# Design review: a helical minibinder against a DUF3261 domain protein

The target is a DUF3261 domain-containing protein from Alloalcanivorax, and the sequence below may be one domain of it. DUF marks a domain of unknown function.

Target sequence: MPHRPLFLIALLVSLSGCQLWAPPDEGSRLPAPPFGEYREIQRGLEMRVGDDIHAARARFSLTPDSTHIVITNERDELMVEMRYQQKRLQVRRTPRLPPAISADDLIADLQLALWPLERLRAGLTPGWTLAADDEGRILRFNGTTEAQVDYQSDEPSSQPLPVYNARHDYLLILSPADPGA

The site is mostly strand and rich in arginine: R83, R88, R92 and R93 lie on strands, with R96 in a loop. Among them sit the acids D65, E81 and D104, the polar Q85, Q86 and Q90, and the greasier L89, V91, P95 and P99.

The binder is a 71-residue minibinder that meets this site with two helices. Helix 1 brings K7, D10, N11, W14, S15, F18, D25 and E29; helix 2 brings L43, I46, N50, K53, D57, E60, D61 and E64. Every structure and every verdict on binding here is computed; nothing has been measured.

Starting binder sequence: MSEEALKKLDNILWSLQFMLKNREDYREEREKMIENGEDVEELDKIYIENMKKSMEDFYEDILEFLEALRR

The two are predicted to dock like this:
């Protein structure tokens, strides 16, 4: 049985009823709070891991309380499905998502590119800082760059958005917005 | 039931839906990979990790739902 130590840890938490532990917040990156309104967004998405390039499409289904993102490849096959509500991130990963891409970071990377700055800042926990100007956004943990977005124009929705994840060393490129959702 | 509790119940239902869909997709993908002579080791690891995370989320969401009911 693979992952027996993780199974035992889960059982210990259940049996003890002890609340003194929680997943460590140190270095943990949380998704931003919900966008705050109903919205459907579709973007082309390119994922670059080393020399490998994976073409994909991202569909955001947003409500005032939740963020739901489905990413598919060029054949409309699922790569990953992510949902965030009430500070719970739920993930359904497939082998089509490159193993170097962290699903937990991926939703936050996409939000770093597309969310309003005030929403991103509201989601920061201790140790995390967000520097932003008209040229981009840089997310840091204790001074170390974790992710960054480069804006190529004043209109992020009209230009490709490169998002570099320094933690896992991959690049995401969101295509410009399509008219009509 | 409060709005908070309803959202926690919704999280429980999504965790269950994810587990069921993950199991269904795993069976289908595994069968295809075996038919194509592909190694399933990576698929098996991903399935196990997805299921473990979903089970942990399911348990935690139940605890949070019960807490929300006490309010």
């Amino acid at each position: 049985m693979p992952h027996r130590p993780l199974f035992l840890i889960a059982l210990l938490v259940s049996l003890s009823g002890c609340q003194l532990w929680a997943p460590p917040d140190e270095g943990s990156r949380l998704p931003a709070p919900p966008f705050g309104e109903y919205r459907e967004i579709q973007r082309g998405l390119e994922m670059r891991v080393g020399d490998d390039i994976h073409a994909a499409r991202a569909r955001f289904s947003l409500t005032p309380d939740s963020t739901h993102i489905v990413i598919t490849n060029e054949r409309d096959e699922l790569m990953v499905e992510m949902r965030y509500q009430q500070k719970r991130l739920q993930v359904r990963r497939t082998p089509r998502l490159p193993p170097a891409i962290s699903a937990d970071d991926l939703i936050a990377d996409l939000q770093l590119a597309l969310w309003p700055l005030e929403r991103l800042r509201a989601g920061l926990t201790p140790g995390w800082t967000l520097a932003a100007d008209d040229e981009g956004r840089i997310l840091r943990f204790n001074g170390t760059t974790e992710a960054q977005v480069d804006y190529q124009s004043d209109e992020p929705s009209s230009q490709p958005l490169p998002v570099y994840n320094a933690r896992h060393d991959y690049l995401l490129i969101l295509s410009p917005a399509d008219p009509g959702a | 039931m409060s709005e908070e509790a309803l959202k926690k119940l919704d999280n429980i239902l999504w965790s269950l839906q994810f587990m069921l869909k993950n199991r269904e997709d795993y069976r289908e993908e595994r069968e295809k990979m075996i038919e194509n002579g592909e190694d399933v080791e990576e698929l098996d690891k991903i399935y196990i990790e997805n299921m473990k995370k979903s089970m942990e989320d399911f348990y935690e969401d139940i605890l949070e739902f019960l807490e929300a009911l006490r309010r």

Each variant is compared with the parent, the best design up to that point.

## E4→Y, K21→I, E42→A, N50→D

Following E4→Y, K21→I, E42→A and N50→D, this binder is predicted to bind the target far less tightly. The parent stays.

In the parent, N50 on helix 2 hydrogen-bonds to the backbone of target R93, and K21 on helix 1 lies against target R92. E4 only grazes Q86, and E42 has no steady partner. The variant has no modelled placement reliable enough to read new contacts from. Trading K21's positive charge for isoleucine beside an arginine is not obviously harmful, so the contacts leave the cause open.

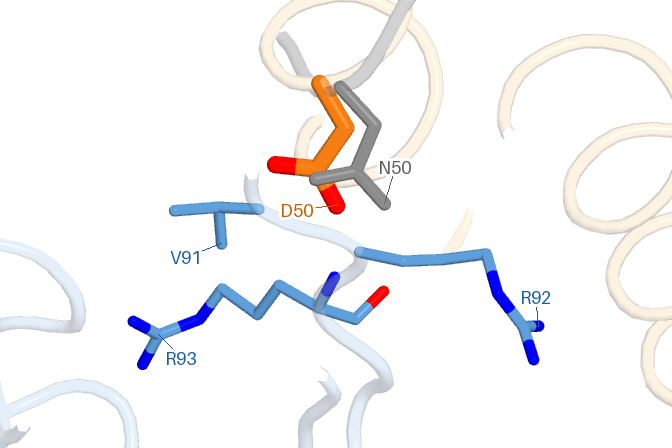
N50→D on the binder near target V91, R92 and R93, with the old side chain gray, the new one orange and the target blue. Only one of the repeated predictions is pictured each time, with dashes for its possible hydrogen bonds; a bond that most other predictions lack is treated as absent in the text.

## F18→Y, E29→Y, Y59→A, D61→K

Predicted binding to the target after F18→Y, E29→Y, Y59→A and D61→K: reduced by a wide margin, tentatively. The parent is unchanged.

F18 sits mid-helix 1 against target E81, Q90, V91 and R92. E29 forms a salt bridge with R96, and D61 forms one with R88; Y59 has no steady contact. The new placement is too uncertain to interpret. One likely contributor is D61→K, which swaps an acid for a base facing an arginine, but the four substitutions cannot be separated.

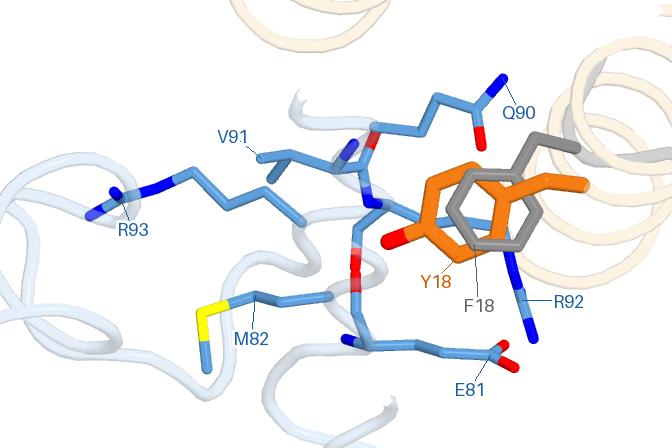
F18→Y on the binder, with target E81, M82, Q90, V91, R92 and R93.

## D10→K, N11→D, W14→G, I48→G

The set D10→K, N11→D, W14→G and I48→G is likely a setback, and a large one by prediction. It is not carried forward.

D10 forms a salt bridge with target R83. N11 hydrogen-bonds to R83 and Q85, W14 lies over H68 and R83, and I48 has no steady target contact. No dependable pose replaces these contacts. D10→K probably hurts, since it sets a positive charge where a negative one had faced R83. How much the other three add is unknown.

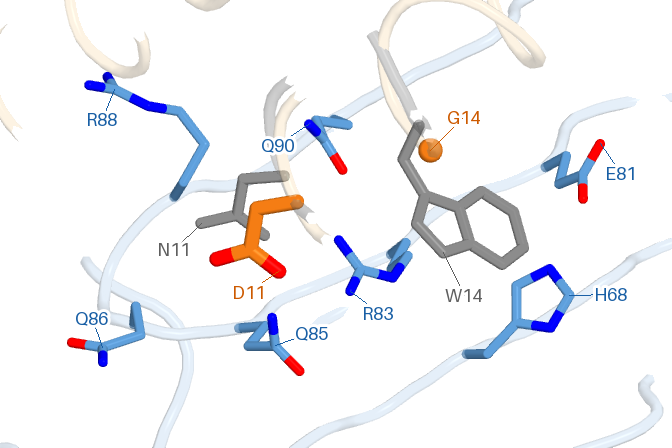
N11→D and W14→G on the binder, with target H68, E81, R83, Q85, Q86, R88 and Q90.

## F18→Y, E42→D, S54→Q, E60→M

Following F18→Y, E42→D, S54→Q and E60→M, this binder will, by prediction, bind the target much less tightly. The parent holds.

F18 again gives up its plain aromatic ring for one with a hydroxyl. E60, late in helix 2, pairs with target R88 in a salt bridge, while E42 and S54 have no steady partners. The model does not settle on a trustworthy arrangement. Methionine cannot offer R88 a charge, which may be part of the loss.

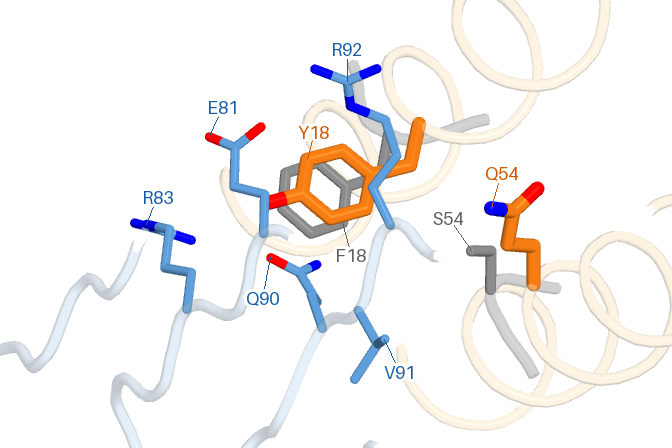
F18→Y and S54→Q on the binder, with target E81, R83, Q90, V91 and R92.

## D57→E

Predicted binding to the target after D57→E: strongly reduced, tentatively. The parent remains.

This substitution is tested alone. D57, on helix 2, packs against target R88 and forms a salt bridge with it. E57 keeps the negative charge and the packing and also reaches Q90, but the salt bridge is gone, and the binder's backbone at 57 now hydrogen-bonds to R88. On helix 1, K7 loses its backbone hydrogen bond to Q85 and its packing on Q86, and N11 loses its backbone hydrogen bond to Q90. N11 gains a hydrogen bond to Q86, and W14 gains packing on Q90. The longer acid seems to fit less well here, though these changes do not fully account for so large a drop.

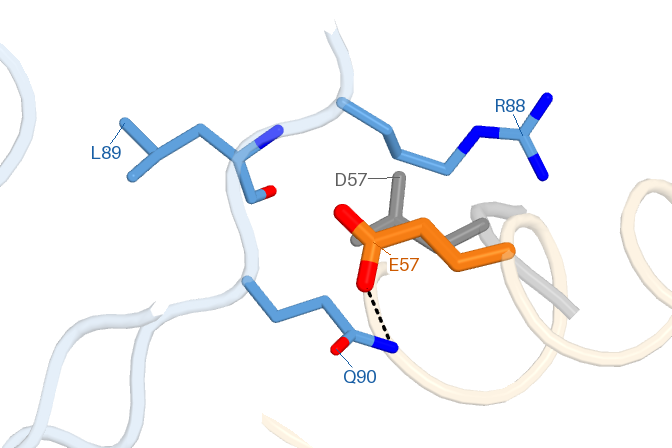
D57→E on the binder, with target R88, L89 and Q90.

## F18→D, K21→M, D25→N, E49→M

The combination F18→D, K21→M, D25→N and E49→M is likely a setback, again predicted to be large. The parent is kept.

F18 covers V91 and its neighbors, K21 lies on R92, and D25 forms a salt bridge with R92. E49 has no steady target contact. With no reliable new pose, only the parent's contacts can guide the reading. F18→D replaces a greasy ring with a small charged group, a poor match for V91, and D25→N removes a charge that suited R92. Either could contribute.

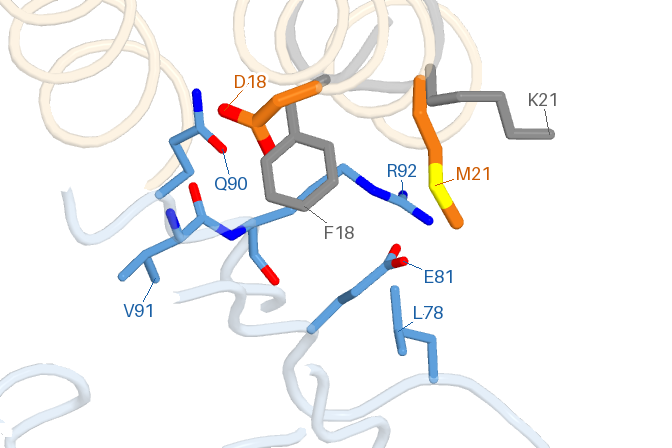
F18→D and K21→M on the binder, with target L78, E81, Q90, V91 and R92.

## K8→T, F18→Y, K52→S, D57→Y

Following K8→T, F18→Y, K52→S and D57→Y, this binder is expected to bind the target far less tightly. The parent stays in place.

Here the contacts can be read. Y18 still packs on target V91 and R92 and hydrogen-bonds to their backbone, but no longer covers E81 or Q90. Y57 rests on R88 and L89 without the salt bridge D57 had. T8 only grazes Q86, where K8 had packed, and S52 comes near Q19. K53 trades its hydrogen bond to the backbone of L89 for a salt bridge with D104. Tyrosine's extra polarity may suit position 18 poorly, but the bundle does not isolate it.

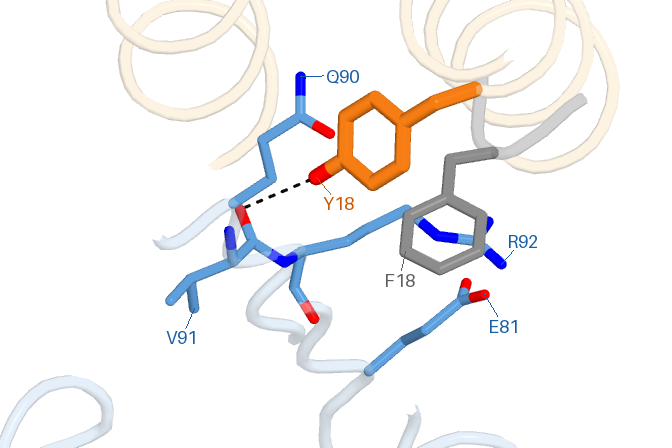
F18→Y on the binder, with target E81, Q90, V91 and R92.

## K53→R

Predicted binding to the target after K53→R: improved, tentatively. This variant becomes the parent.

K53, on helix 2, hydrogen-bonds to the backbone of target L89. R53 keeps that bond, adds a salt bridge with D104 and packs on V91. Arginine is larger than lysine and carries the same charge, so it can plausibly serve an acid and a greasy neighbor at once. As a lone substitution, it earns the credit directly.

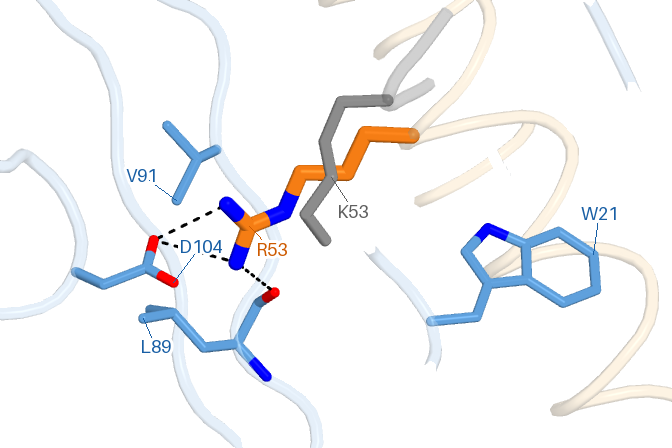
K53→R on the binder, with target W21, L89, V91 and D104.

## N22→D, I46→Y, S54→N, D57→V

The set N22→D, I46→Y, S54→N and D57→V is likely an improvement, by prediction. It is carried forward as the new parent.

D22, on helix 1, forms a salt bridge with target R92, which N22 only brushed. On helix 2, Y46 keeps the packing of I46 on R93, T94 and P95 and adds a hydrogen bond to R93. N54 packs on Q90 and hydrogen-bonds to the backbone of V91, where S54 had no steady partner. V57 packs on R88 and Q90; D57 had packed on R88 alone in this parent. The pose shifts, and K7 loses its contacts with Q85 and Q86. The new charge pair at R92 is a likely help, but the credit belongs to the set.

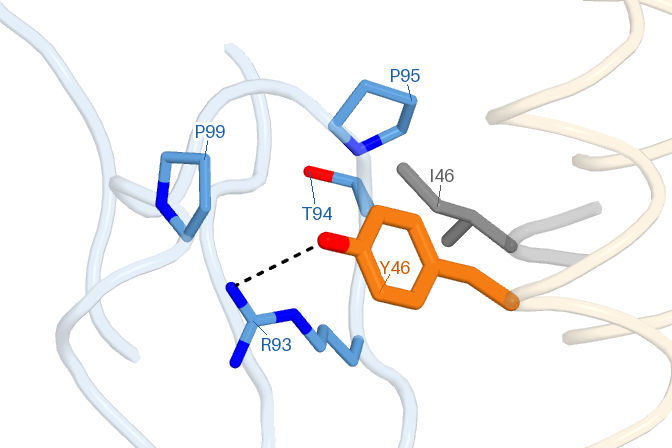
I46→Y on the binder, with target R93, T94, P95 and P99.

## K21→I, E42→W, L43→E, N50→D

Following K21→I, E42→W, L43→E and N50→D, this binder is predicted to bind the target about as tightly as the parent, which is retained.

I21 removes a positive charge that sat close to target R92. W42 packs on P99 instead of P95, and E43 still touches P95. D50 loses the hydrogen bond to the backbone of R93 and packs on V91. The pose shifts: K7 loses its salt bridge with D65, while E29 and M33 gain packing on P95. Gains and losses may simply offset each other.

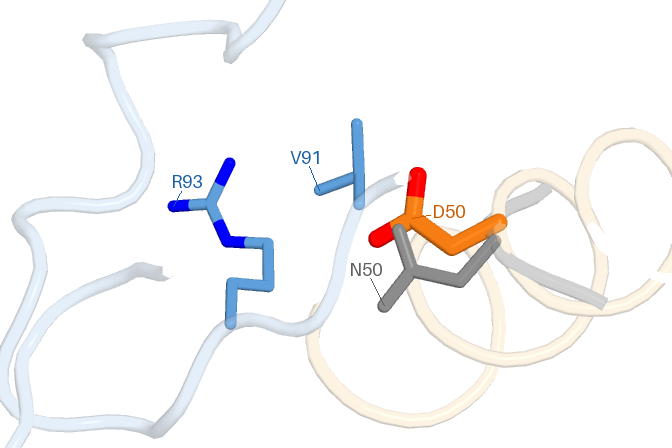
N50→D on the binder, with target V91 and R93.

## K7→Q, K8→F, D22→E, N50→L

Predicted binding to the target after K7→Q, K8→F, D22→E and N50→L: greatly reduced, tentatively. The parent is not replaced.

K7 forms a salt bridge with target D65, K8 hydrogen-bonds to Q86, D22 pairs with R92, and N50 hydrogen-bonds to the backbone of R93. The variant's placement is too doubtful to show what survives. K7→Q, K8→F and N50→L all remove charge or polarity from a polar edge, which may matter in combination.

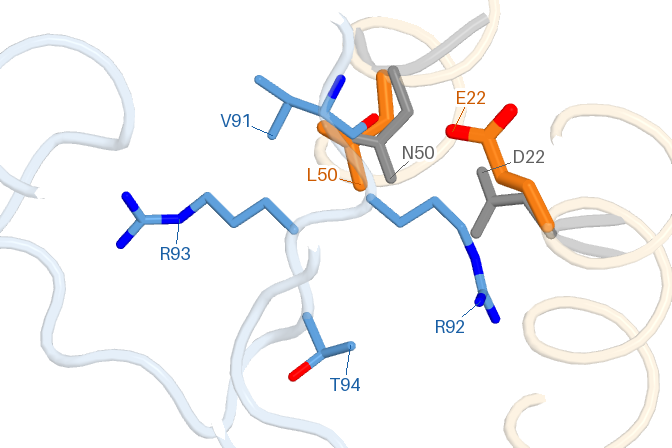
D22→E and N50→L on the binder, with target V91, R92, R93 and T94.

## W14→G, S15→T, L43→V, E64→D

The set W14→G, S15→T, L43→V and E64→D is likely a wash, by prediction. The parent carries on.

G14 gives up the packing on target H68 and nearly all of that on R83. N11 also loses its hydrogen bonds to R83 and Q85. T15 keeps the hydrogen bond to Q90 and adds packing, V43 still packs on P95, D64 keeps the salt bridge with R88, and F18 now reaches R83. Three substitutions preserve the character of the original side chain, which probably helps the set absorb the missing tryptophan.

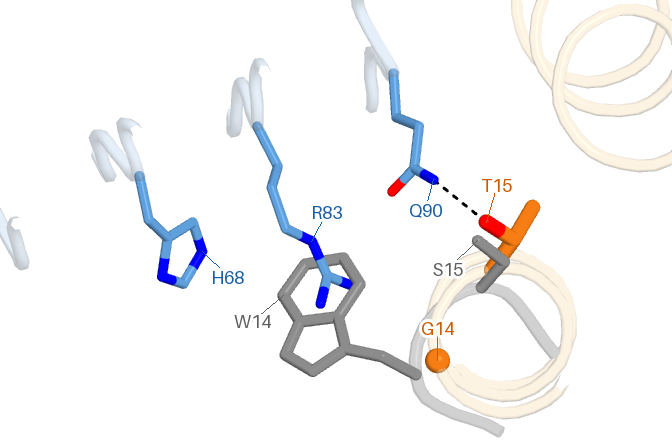
W14→G and S15→T on the binder, with target H68, R83 and Q90.

## D22→E, Y46→I, R53→K, D61→E

Following D22→E, Y46→I, R53→K and D61→E, this binder is predicted to bind the target less tightly. The parent stands.

E22 still packs on target R92 but loses the salt bridge. I46 keeps its packing but not the hydrogen bond to R93. K53 holds the salt bridge with D104 without packing on Q90 and V91, and E61 loses D61's hydrogen bond to Q86. Each substitution keeps part of the old chemistry and drops a contact, a plausible route to a plain, not drastic, loss.

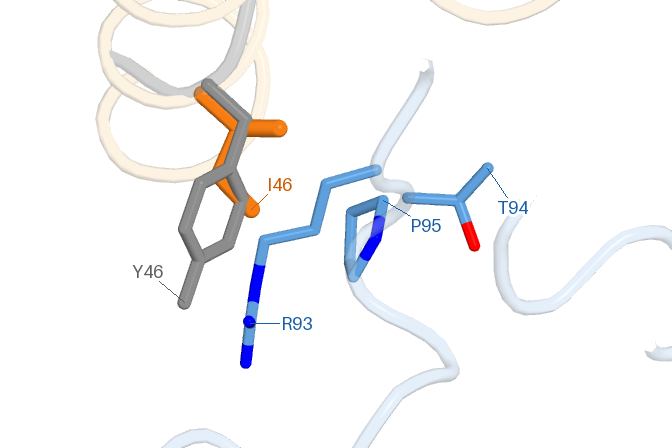
Y46→I on the binder, with target R93, T94 and P95.

## F18→Y, E29→Y, E42→L, L43→E

Predicted binding to the target after F18→Y, E29→Y, E42→L and L43→E: sharply reduced, tentatively. The parent is kept.

Y18 retains all of F18's packing and adds hydrogen bonds to the backbone of target E81 and R92. Y29 packs on T94, P95 and R96 but cannot replace E29's salt bridge with R96. L42 moves from P95 to P99, and E43 stays on P95. The pose shifts, and W14 leaves H68. Losing the acid that faces R96 may contribute, but the contacts do not explain the scale of the fall.

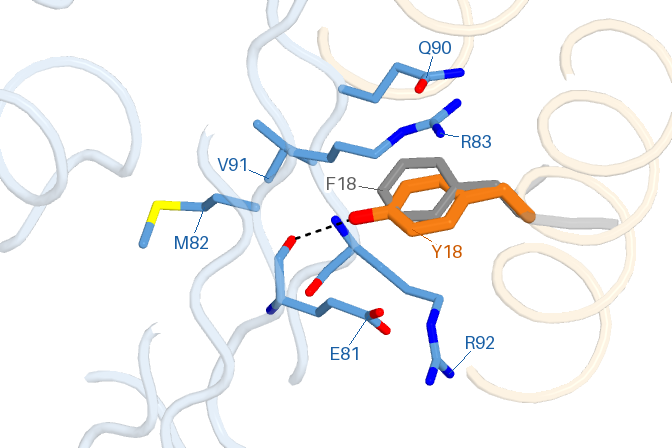
F18→Y on the binder, with target E81, M82, R83, Q90, V91 and R92.

## N11→D, K21→R, E29→N, N50→Y

The set N11→D, K21→R, E29→N and N50→Y is likely a setback, and a large one by prediction. The parent is unchanged.

N11 hydrogen-bonds to target R83 and Q85, E29 forms a salt bridge with R96, and N50 hydrogen-bonds to the backbone of R93. K21 sits uncomfortably near R92, and arginine would keep that like charge. No pose is firm enough to show the replacements at work. E29→N removes a charge that suited R96, a possible part of the loss.

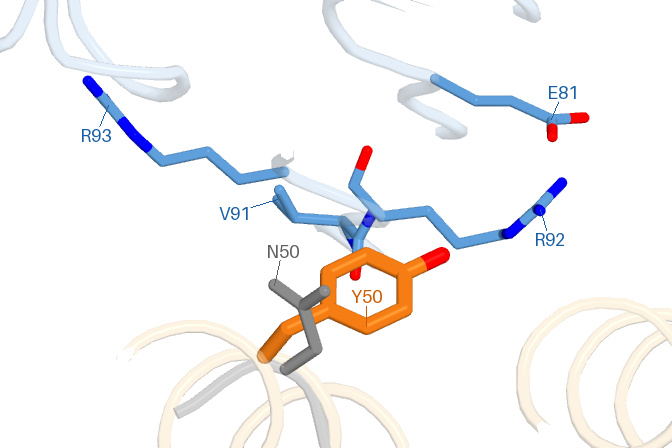
N50→Y on the binder, with target E81, V91, R92 and R93.

## The best design

The best design is the parent set by N22→D, I46→Y, S54→N and D57→V, built on K53→R. It is predicted to bind far better than the starting binder, with a confidently modelled interface.

Final binder sequence: MSEEALKKLDNILWSLQFMLKDREDYREEREKMIENGEDVEELDKYYIENMKRNMEVFYEDILEFLEALRR

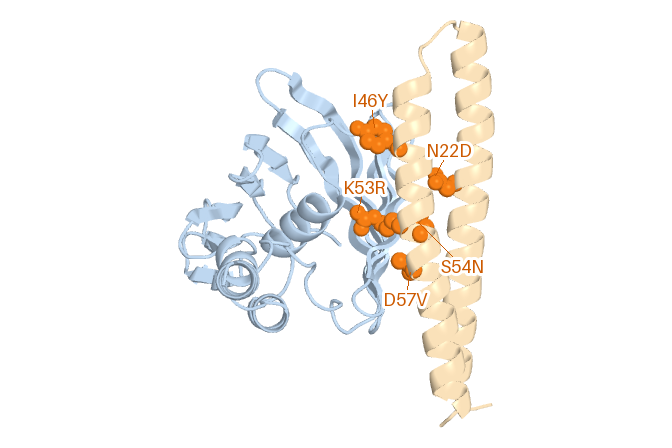
The whole final complex, with the target pale blue, the binder pale orange and the side chains changed from the start shown as orange spheres.

## What this target wants from a binder

The predictions favor acids facing the target's arginines. On helix 1, D22 and D25 serve R92 and E29 serves R96; on helix 2, E64 serves R88. Aspartate looks better than glutamate at 22, as both sets with D22→E lose ground. Every set that changes E29 falls far, though never in isolation.

Position 53 has the clearest evidence: it favors arginine, which reaches D104 while packing on V91. Position 18 favors phenylalanine over V91 and R92. Four sets with tyrosine there and one with aspartate all drop sharply, even when tyrosine keeps its contacts, but other edits came along each time.

Position 46 favors an aromatic ring with a polar group, and 54 a small polar side chain; both rest on grouped evidence. Position 57 accepts valine in the best design, while glutamate alone is costly, so negative charge is not enough there. Asparagine at 50 is a sensible default: leucine and tyrosine appear only in sets that fail badly, while aspartate appears once in such a set and once in a neutral one.

Some positions look forgiving. Tryptophan at 14 can be lost, and 21 and 43 can change, without predicted cost in at least one set. What to avoid is a base facing the arginines, as in D10→K and D61→K, and stripping several polar or charged contacts at once.